# Shaping a nanobody interface against a PF13711 domain protein

The target is a PF13711 domain protein from Selenomonas, possibly one domain of a longer chain: MVKSLPTWGELFGYRLFFWSNENDEPVHIHVCKGVPTPNATKIWIPPTGNPIVAHNHSGIPTKDLNRLLKGIAANKESIVYSWYQHFGRL

The starting binder is a 124-residue nanobody: QVQLQESGGGLVQAGGSLKLSCTASGLTSDIIVLGWFRQIARKKREFVASIGTLLGSTNYLDSVKGRFIISRDDAKNTLYLQMNSLKPEDTAVYYCAAARPGFFELFEEGYDYWGQGTQVTVSS

Predicted structure:
Amino acid sequence: MVKSLPTWGELFGYRLFFWSNENDEPVHIHVCKGVPTPNATKIWIPPTGNPIVAHNHSGIPTKDLNRLLKGIAANKESIVYSWYQHFGRL
Amino acid sequence: QVQLQESGGGLVQAGGSLKLSCTASGLTSDIIVLGWFRQIARKKREFVASIGTLLGSTNYLDSVKGRFIISRDDAKNTLYLQMNSLKPEDTAVYYCAAARPGFFELFEEGYDYWGQGTQVTVSS
Repeated sequence: MVKSLPTWGELFGYRLFFWSNENDEPVHIHVCKGVPTPNATKIWIPPTGNPIVAHNHSGIPTKDLNRLLKGIAANKESIVYSWYQHFGRL
Repeated sequence: QVQLQESGGGLVQAGGSLKLSCTASGLTSDIIVLGWFRQIARKKREFVASIGTLLGSTNYLDSVKGRFIISRDDAKNTLYLQMNSLKPEDTAVYYCAAARPGFFELFEEGYDYWGQGTQVTVSS
């Protein structure tokens, strides 16, 4: 069962969201344009340091991906809070 | 009610140091970022530094990196800003702020609660 949760927010026209089941994975967020798909780009949000691209299977252009990484870093604590509210763990 | 009160501002010569404090009361569990902003005349409040309450992650304005250090004493509900190697351009009113989950934690619009400010003046 994999279902997207309500969009966390939008940055630069992209949706940032979590899947409903992220069993045992470290904190991360997905990015897509339009309707979420299974290949939505995945970004790790480590406890320290900058966000890390896990994969970019949806093919977000490099320029946009770099802007998204900076925007995710600037909203890191809000994203981590939403993860915690949904999954009950960090 | 969330209340924030700054202290520690004053007059200091260029190259000097100053440590600001912000005592906080009434913080709720949904306060996720504590930050410092400054207001230089004619401008919006400019982000200076922030610290996350969940991970302790920090962010700094590029021009203060390596000179300013944000820290927090959870037992005292106090936020600090250690300001070293001060320059005349650091002259401003400094504000303590707290944010609930929202957008753009590096901008004043992302913060929900504000102190009244403390003046820092750096003379040449």

The site centers on the target's helical stretch from Ala74 to Tyr81, flanked by strand residues Trp8 and Gly9 and loop residue Pro47. All three binder CDR loops reach it. Numbering is sequential along each chain, with no antibody scheme.

All structures and binding effects described here are computed predictions, not laboratory measurements. Each variant is built from, and compared with, the best design so far, called the parent sequence.

## The loops around the target helix

The first variant combines p.Ser29Asp, p.Leu55Ile and p.Gly102Ser. In the binder, Ser29 grazes target Tyr81, Leu55 rests on target Pro47 and Val80, and Gly102 hydrogen-bonds through its backbone to target Ser78. The trio is predicted to stabilize the complex greatly and becomes the parent sequence. Ile55 now lies against target Lys76 and Val80, and the backbone at binder positions 53, 54, 55 and 57 bonds to target Glu77. This cradle around the carboxylate may explain the gain, though no single replacement can be credited.

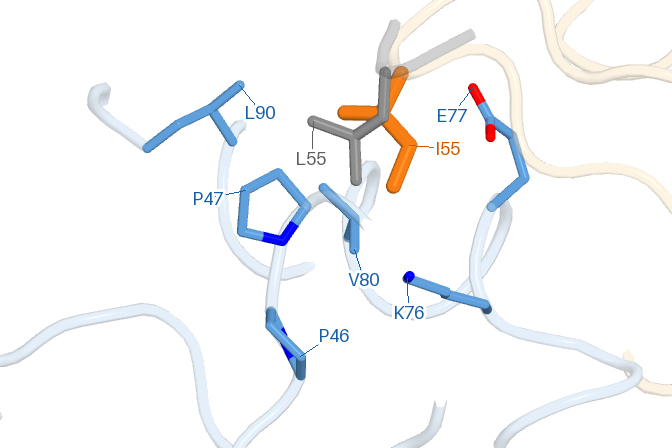
Replacement p.Leu55Ile, with the old side chain gray, the new one orange, and target residues including Pro47, Lys76, Glu77 and Val80 blue. Dashes in these pictures mark polar contacts in a single prediction; only those that persist from model to model count as bonds in the text.

Next come p.Ile32Ser, p.Leu54Trp and p.Asn59Ile. Binder Ile32 touches target Glu77, Ser78 and Tyr81; Leu54 bonds to Glu77 and covers target Val80 and Tyr81; Asn59 meets target Ala74. Strong destabilization is predicted. No reliable pose emerges, so this variant cannot separate the effects of lost packing, added bulk and a missing polar group.

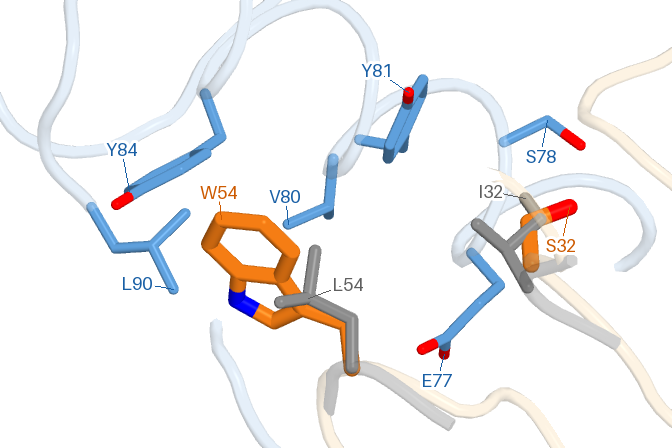
Replacements p.Leu54Trp and p.Ile32Ser, overlaid on the parent's pose near target Glu77, Val80 and Tyr81.

In p.Ser102Lys, the binder exchanges a serine whose backbone bonds to target Ser78. This is predicted to destabilize the complex severely. Lysine keeps that bond, but binder Phe104 and Glu105 lose their backbone bonds to target Asn75, and Gly56 replaces Thr53 in bonding to target Glu77. A long, positive side chain may unsettle CDR3 here.

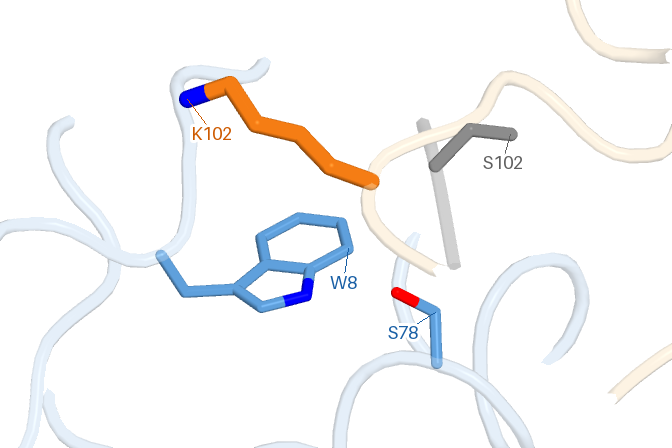
Replacement p.Ser102Lys beside target Trp8 and Ser78.

Binder Phe104, changed by p.Phe104Gly, bonds through its backbone to target Asn75. The model predicts a much less stable complex. Glycine retains the bond, but binder Glu105 loses one to target Ser78, and Thr53 one to target Glu77. The ring may support the loop's shape, whereas glycine adds flexibility.

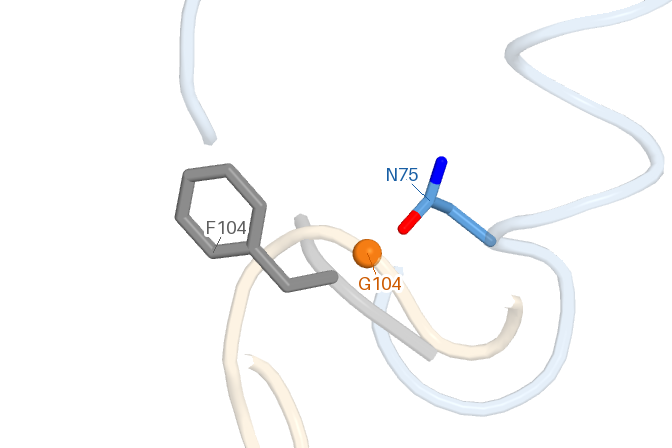
Replacement p.Phe104Gly beside target Asn75.

Within CDR2, p.Gly52Ala, p.Ile55Gln and p.Ser57Phe arrive together. Binder Gly52 brushes target Glu77, Ile55 and Ser57 both bond to it and touch target Lys76, and Ile55 also meets target Val80. The set is predicted to be highly destabilizing. Without a trustworthy pose, crowding around Glu77 is only a possible explanation.

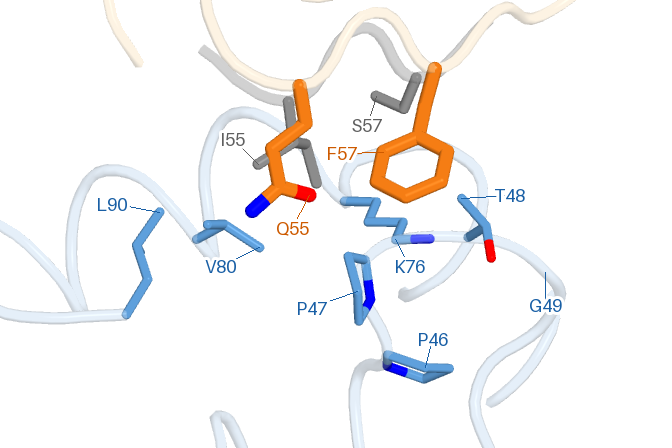
Replacements p.Ile55Gln and p.Ser57Phe, overlaid on the parent's pose near target Pro47, Lys76 and Val80.

Now p.Asn59Ile appears alone. Binder Asn59 lies against target Ala74 and hydrogen-bonds to its backbone. Predicted stability falls sharply, and the model cannot place the binder confidently. Isoleucine's side chain cannot hydrogen-bond, so it probably removes an anchor. This replacement could suffice to explain the earlier result for the trio containing it.

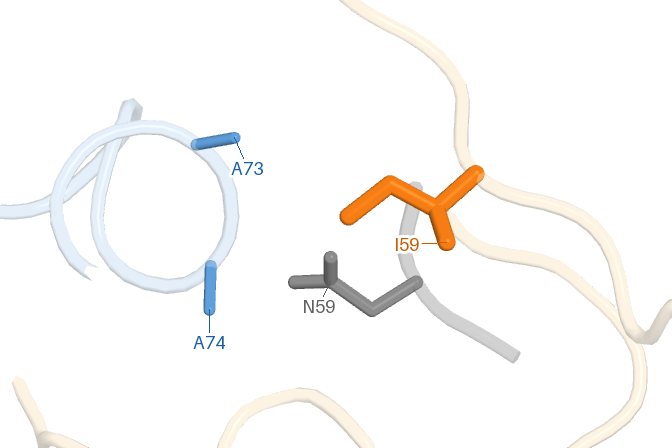
Replacement p.Asn59Ile beside target Ala73 and Ala74.

Another variant joins p.Ser102Tyr, p.Phe103Asn and p.Leu106Ile. Binder Ser102 bonds to target Ser78, Phe103 covers target Trp8 and Gly9, and Leu106 touches target Ala74. Together they are predicted to destabilize the complex. Tyr102 reaches target Trp8 and Ser82, and Ile106 stays on Ala74, but Asn103 only skims target Asn75 and Ser78, while binder Phe104 loses its bond to Asn75. Lost nonpolar packing at 103 is one plausible cause among several.

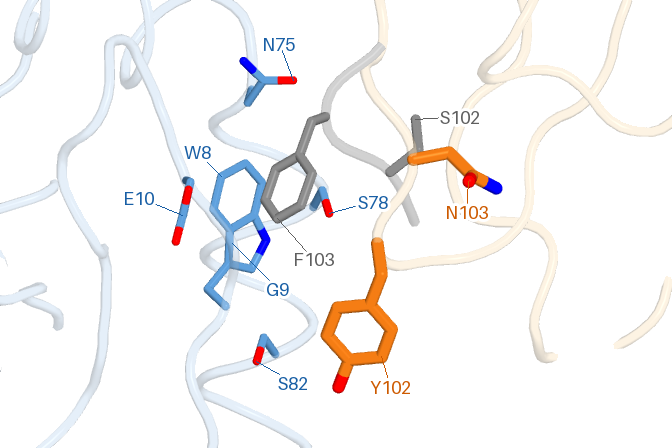
Replacements p.Ser102Tyr and p.Phe103Asn near target Trp8, Gly9, Asn75 and Ser78.

With p.Leu54Lys, attention returns to the binder leucine that covers target Val80 and Tyr81 and bonds through its backbone to target Glu77. The prediction is a less stable complex. Lysine keeps the Tyr81 and Glu77 contacts but leaves Val80, and binder Thr53 and Phe104 lose backbone bonds. Despite the nearby carboxylate, this position seems better suited to leucine's nonpolar shape than to a positive charge.

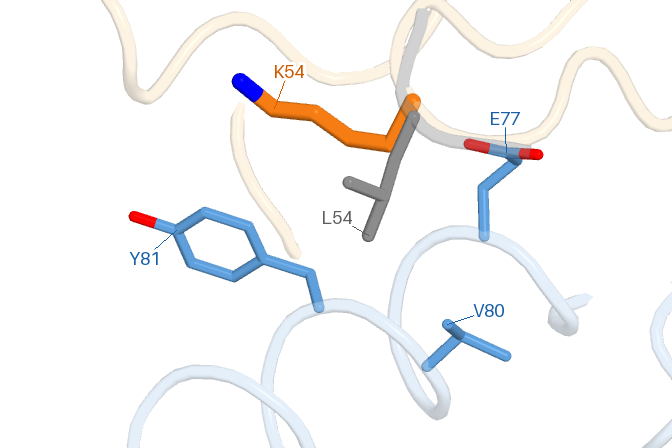
Replacement p.Leu54Lys beside target Glu77, Val80 and Tyr81.

Replacement p.Pro101His changes a binder proline nestled against target Ser78 and Tyr81. It is predicted to destabilize the complex greatly, leaving no dependable pose. Proline probably supplies both compact packing and a restrained CDR3 backbone, which histidine would not reproduce.

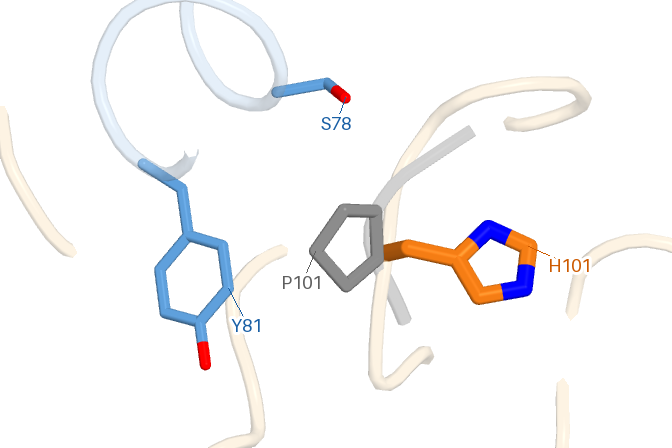
Replacement p.Pro101His beside target Ser78 and Tyr81.

## Around target Glu77

Binder Ser57, the subject of p.Ser57Ala, touches target Lys76 and bonds to target Glu77 through both backbone and hydroxyl. Predicted stability is essentially unchanged, and the parent sequence stays. Alanine preserves the packing and backbone bond, while binder Gly56 gains a backbone bond to Glu77. The hydroxyl appears dispensable, perhaps because the backbone compensates.

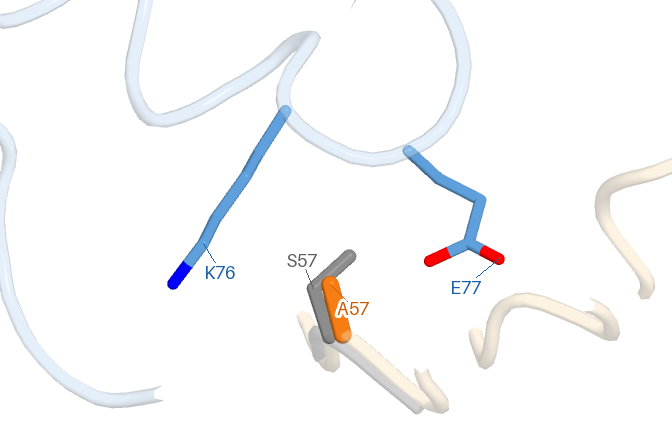
Replacement p.Ser57Ala beside target Lys76 and Glu77.

In CDR1, p.Val33Ile lengthens a binder side chain resting against target Glu77. This is predicted to stabilize the complex and is carried forward. Isoleucine keeps the contact, binder Gly56 gains a backbone bond to Glu77, and Ser57 now packs against it. The extra carbon may make the pocket snugger; the Gly56 bond alone is unlikely to explain the gain, since it also appears in less favored variants.

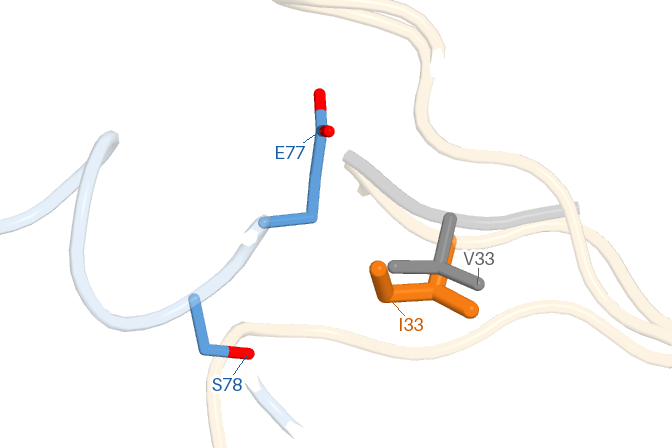
Replacement p.Val33Ile beside target Glu77 and Ser78.

## The target strand and the helix flank

Replacement p.Phe103Leu exchanges a binder ring that now touches target Trp8, Gly9, Leu11 and Asn75. The complex is predicted to become more stable, making this the parent sequence. Leucine keeps those contacts, reaches target Glu10 and adds a backbone bond to Asn75. A smaller nonpolar group may settle more easily between strand and helix.

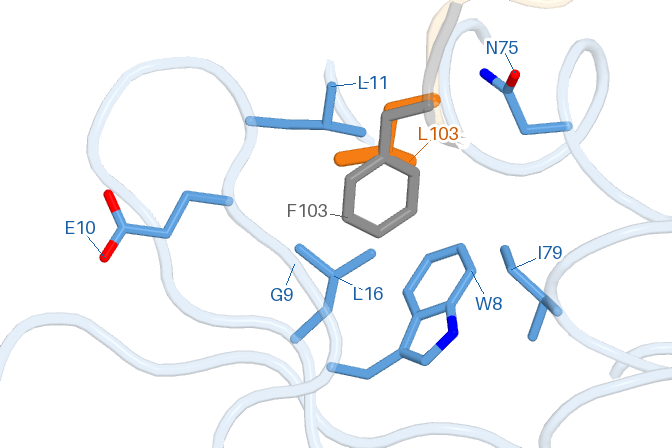
Replacement p.Phe103Leu beside target Trp8, Gly9, Glu10, Leu11 and Asn75.

The combination p.Gly56Lys, p.Ser57Tyr and p.Leu103Gln alters two binder residues bonded to target Glu77, plus the leucine on the target strand. Heavy destabilization is predicted, with no credible pose. Bulk in the CDR2 turn or polarity against the strand could each contribute.

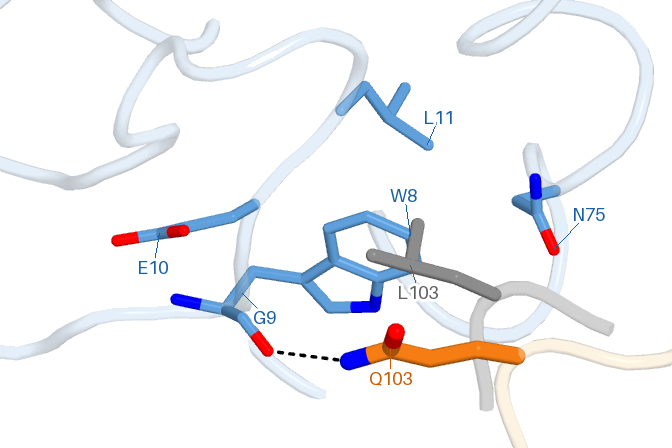
Replacement p.Leu103Gln beside target Trp8, Gly9, Leu11 and Asn75.

In p.Leu103Met, the outgoing binder leucine spans target Trp8 to Leu11 and both touches and bonds to target Asn75. The effect on predicted stability is neutral, so leucine remains. Methionine loses the packing against Asn75 but preserves the backbone bond and strand contacts, suggesting some freedom in nonpolar shape.

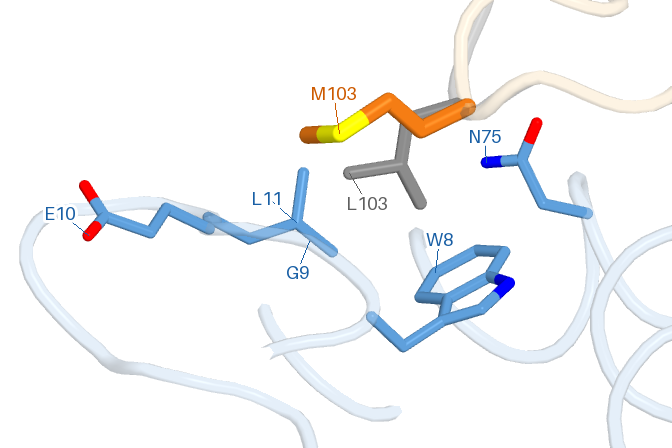
Replacement p.Leu103Met beside target Trp8, Gly9, Glu10, Leu11 and Asn75.

Binder Ile55, changed by p.Ile55Thr, lies against target Lys76 and Val80 and bonds through its backbone to target Glu77. Threonine is predicted to destabilize the complex. It keeps Val80 and adds a side-chain bond to Glu77, but leaves Lys76, while binder Gly56 and Ser57 lose their Glu77 bonds. The new hydroxyl apparently cannot repay the lost packing and disturbed cradle.

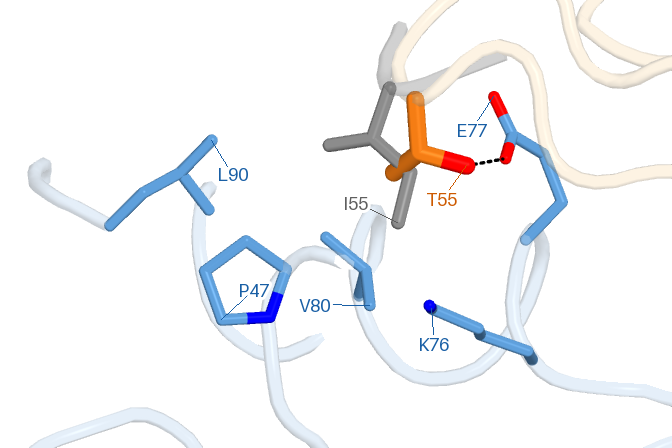
Replacement p.Ile55Thr beside target Lys76, Glu77 and Val80.

Replacement p.Ile55Arg exchanges the same binder isoleucine on target Lys76 and Val80. The model predicts a large loss of stability and finds no convincing pose. Arginine may be too long for this spot, and its charge could repel Lys76.

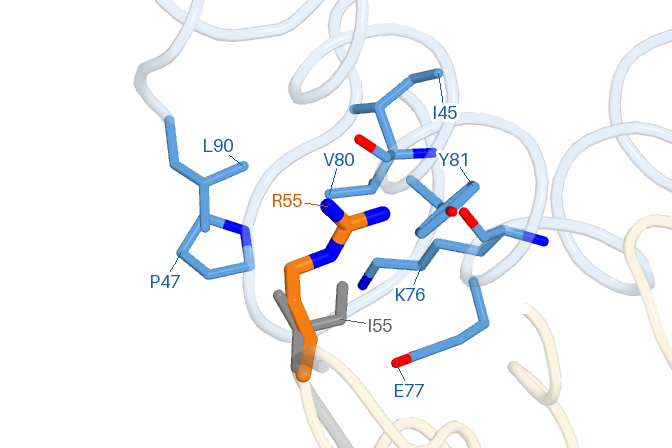
Replacement p.Ile55Arg, overlaid on the parent's pose near target Lys76, Glu77 and Val80.

With p.Leu103Val, the binder side chain touching the target strand and Asn75 becomes shorter. Predicted stability holds about level, and the parent sequence is retained. Valine no longer packs against target Glu10 or Asn75, but keeps target Trp8, Gly9 and Leu11 and the backbone bond to Asn75. That bond, shared with leucine and methionine but absent with phenylalanine, may matter more than reach.

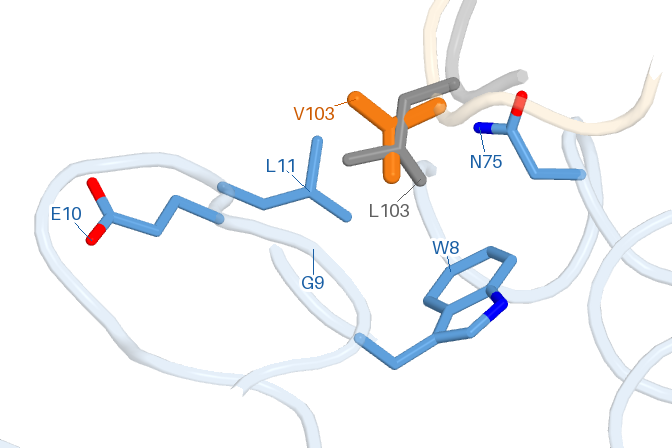
Replacement p.Leu103Val beside target Trp8, Gly9, Leu11 and Asn75.

## The assembled interface

The best design carries p.Ser29Asp, p.Val33Ile, p.Leu55Ile, p.Gly102Ser and p.Phe103Leu. It is predicted to form a far more stable complex than the starting binder, with a confidently modelled interface.

Its sequence is: QVQLQESGGGLVQAGGSLKLSCTASGLTDDIIILGWFRQIARKKREFVASIGTLIGSTNYLDSVKGRFIISRDDAKNTLYLQMNSLKPEDTAVYYCAAARPSLFELFEEGYDYWGQGTQVTVSS

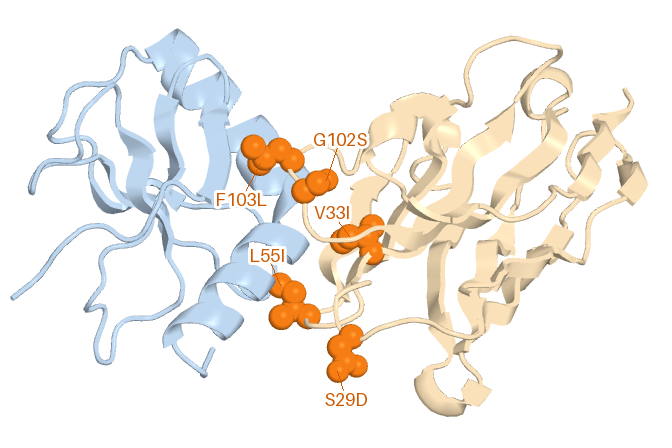
The whole final complex, with the target pale blue, the binder pale orange, and side chains differing from the start as orange spheres.

The predictions favor a binder that cradles target Glu77 with the backbone of positions 53 to 57, with Ile33 alongside. Position 57 can be serine or alanine. Nonpolar Leu54 and Ile55 suit the patch around target Val80, and Asn59 supplies a polar anchor to the backbone of target Ala74.

In the binder's CDR3, the predictions favor Pro101 against target Tyr81, serine at 102 beside target Ser78, and Phe104 within the backbone stretch that grips target Asn75. Leucine, methionine or valine at 103 suits the target strand.

They disfavor lysine at binder positions 54 and 102, threonine or arginine at 55, isoleucine at 59, histidine at 101 and glycine at 104. Aromatics at 57 and polar amides at 103 also look risky, although they appear only alongside other replacements.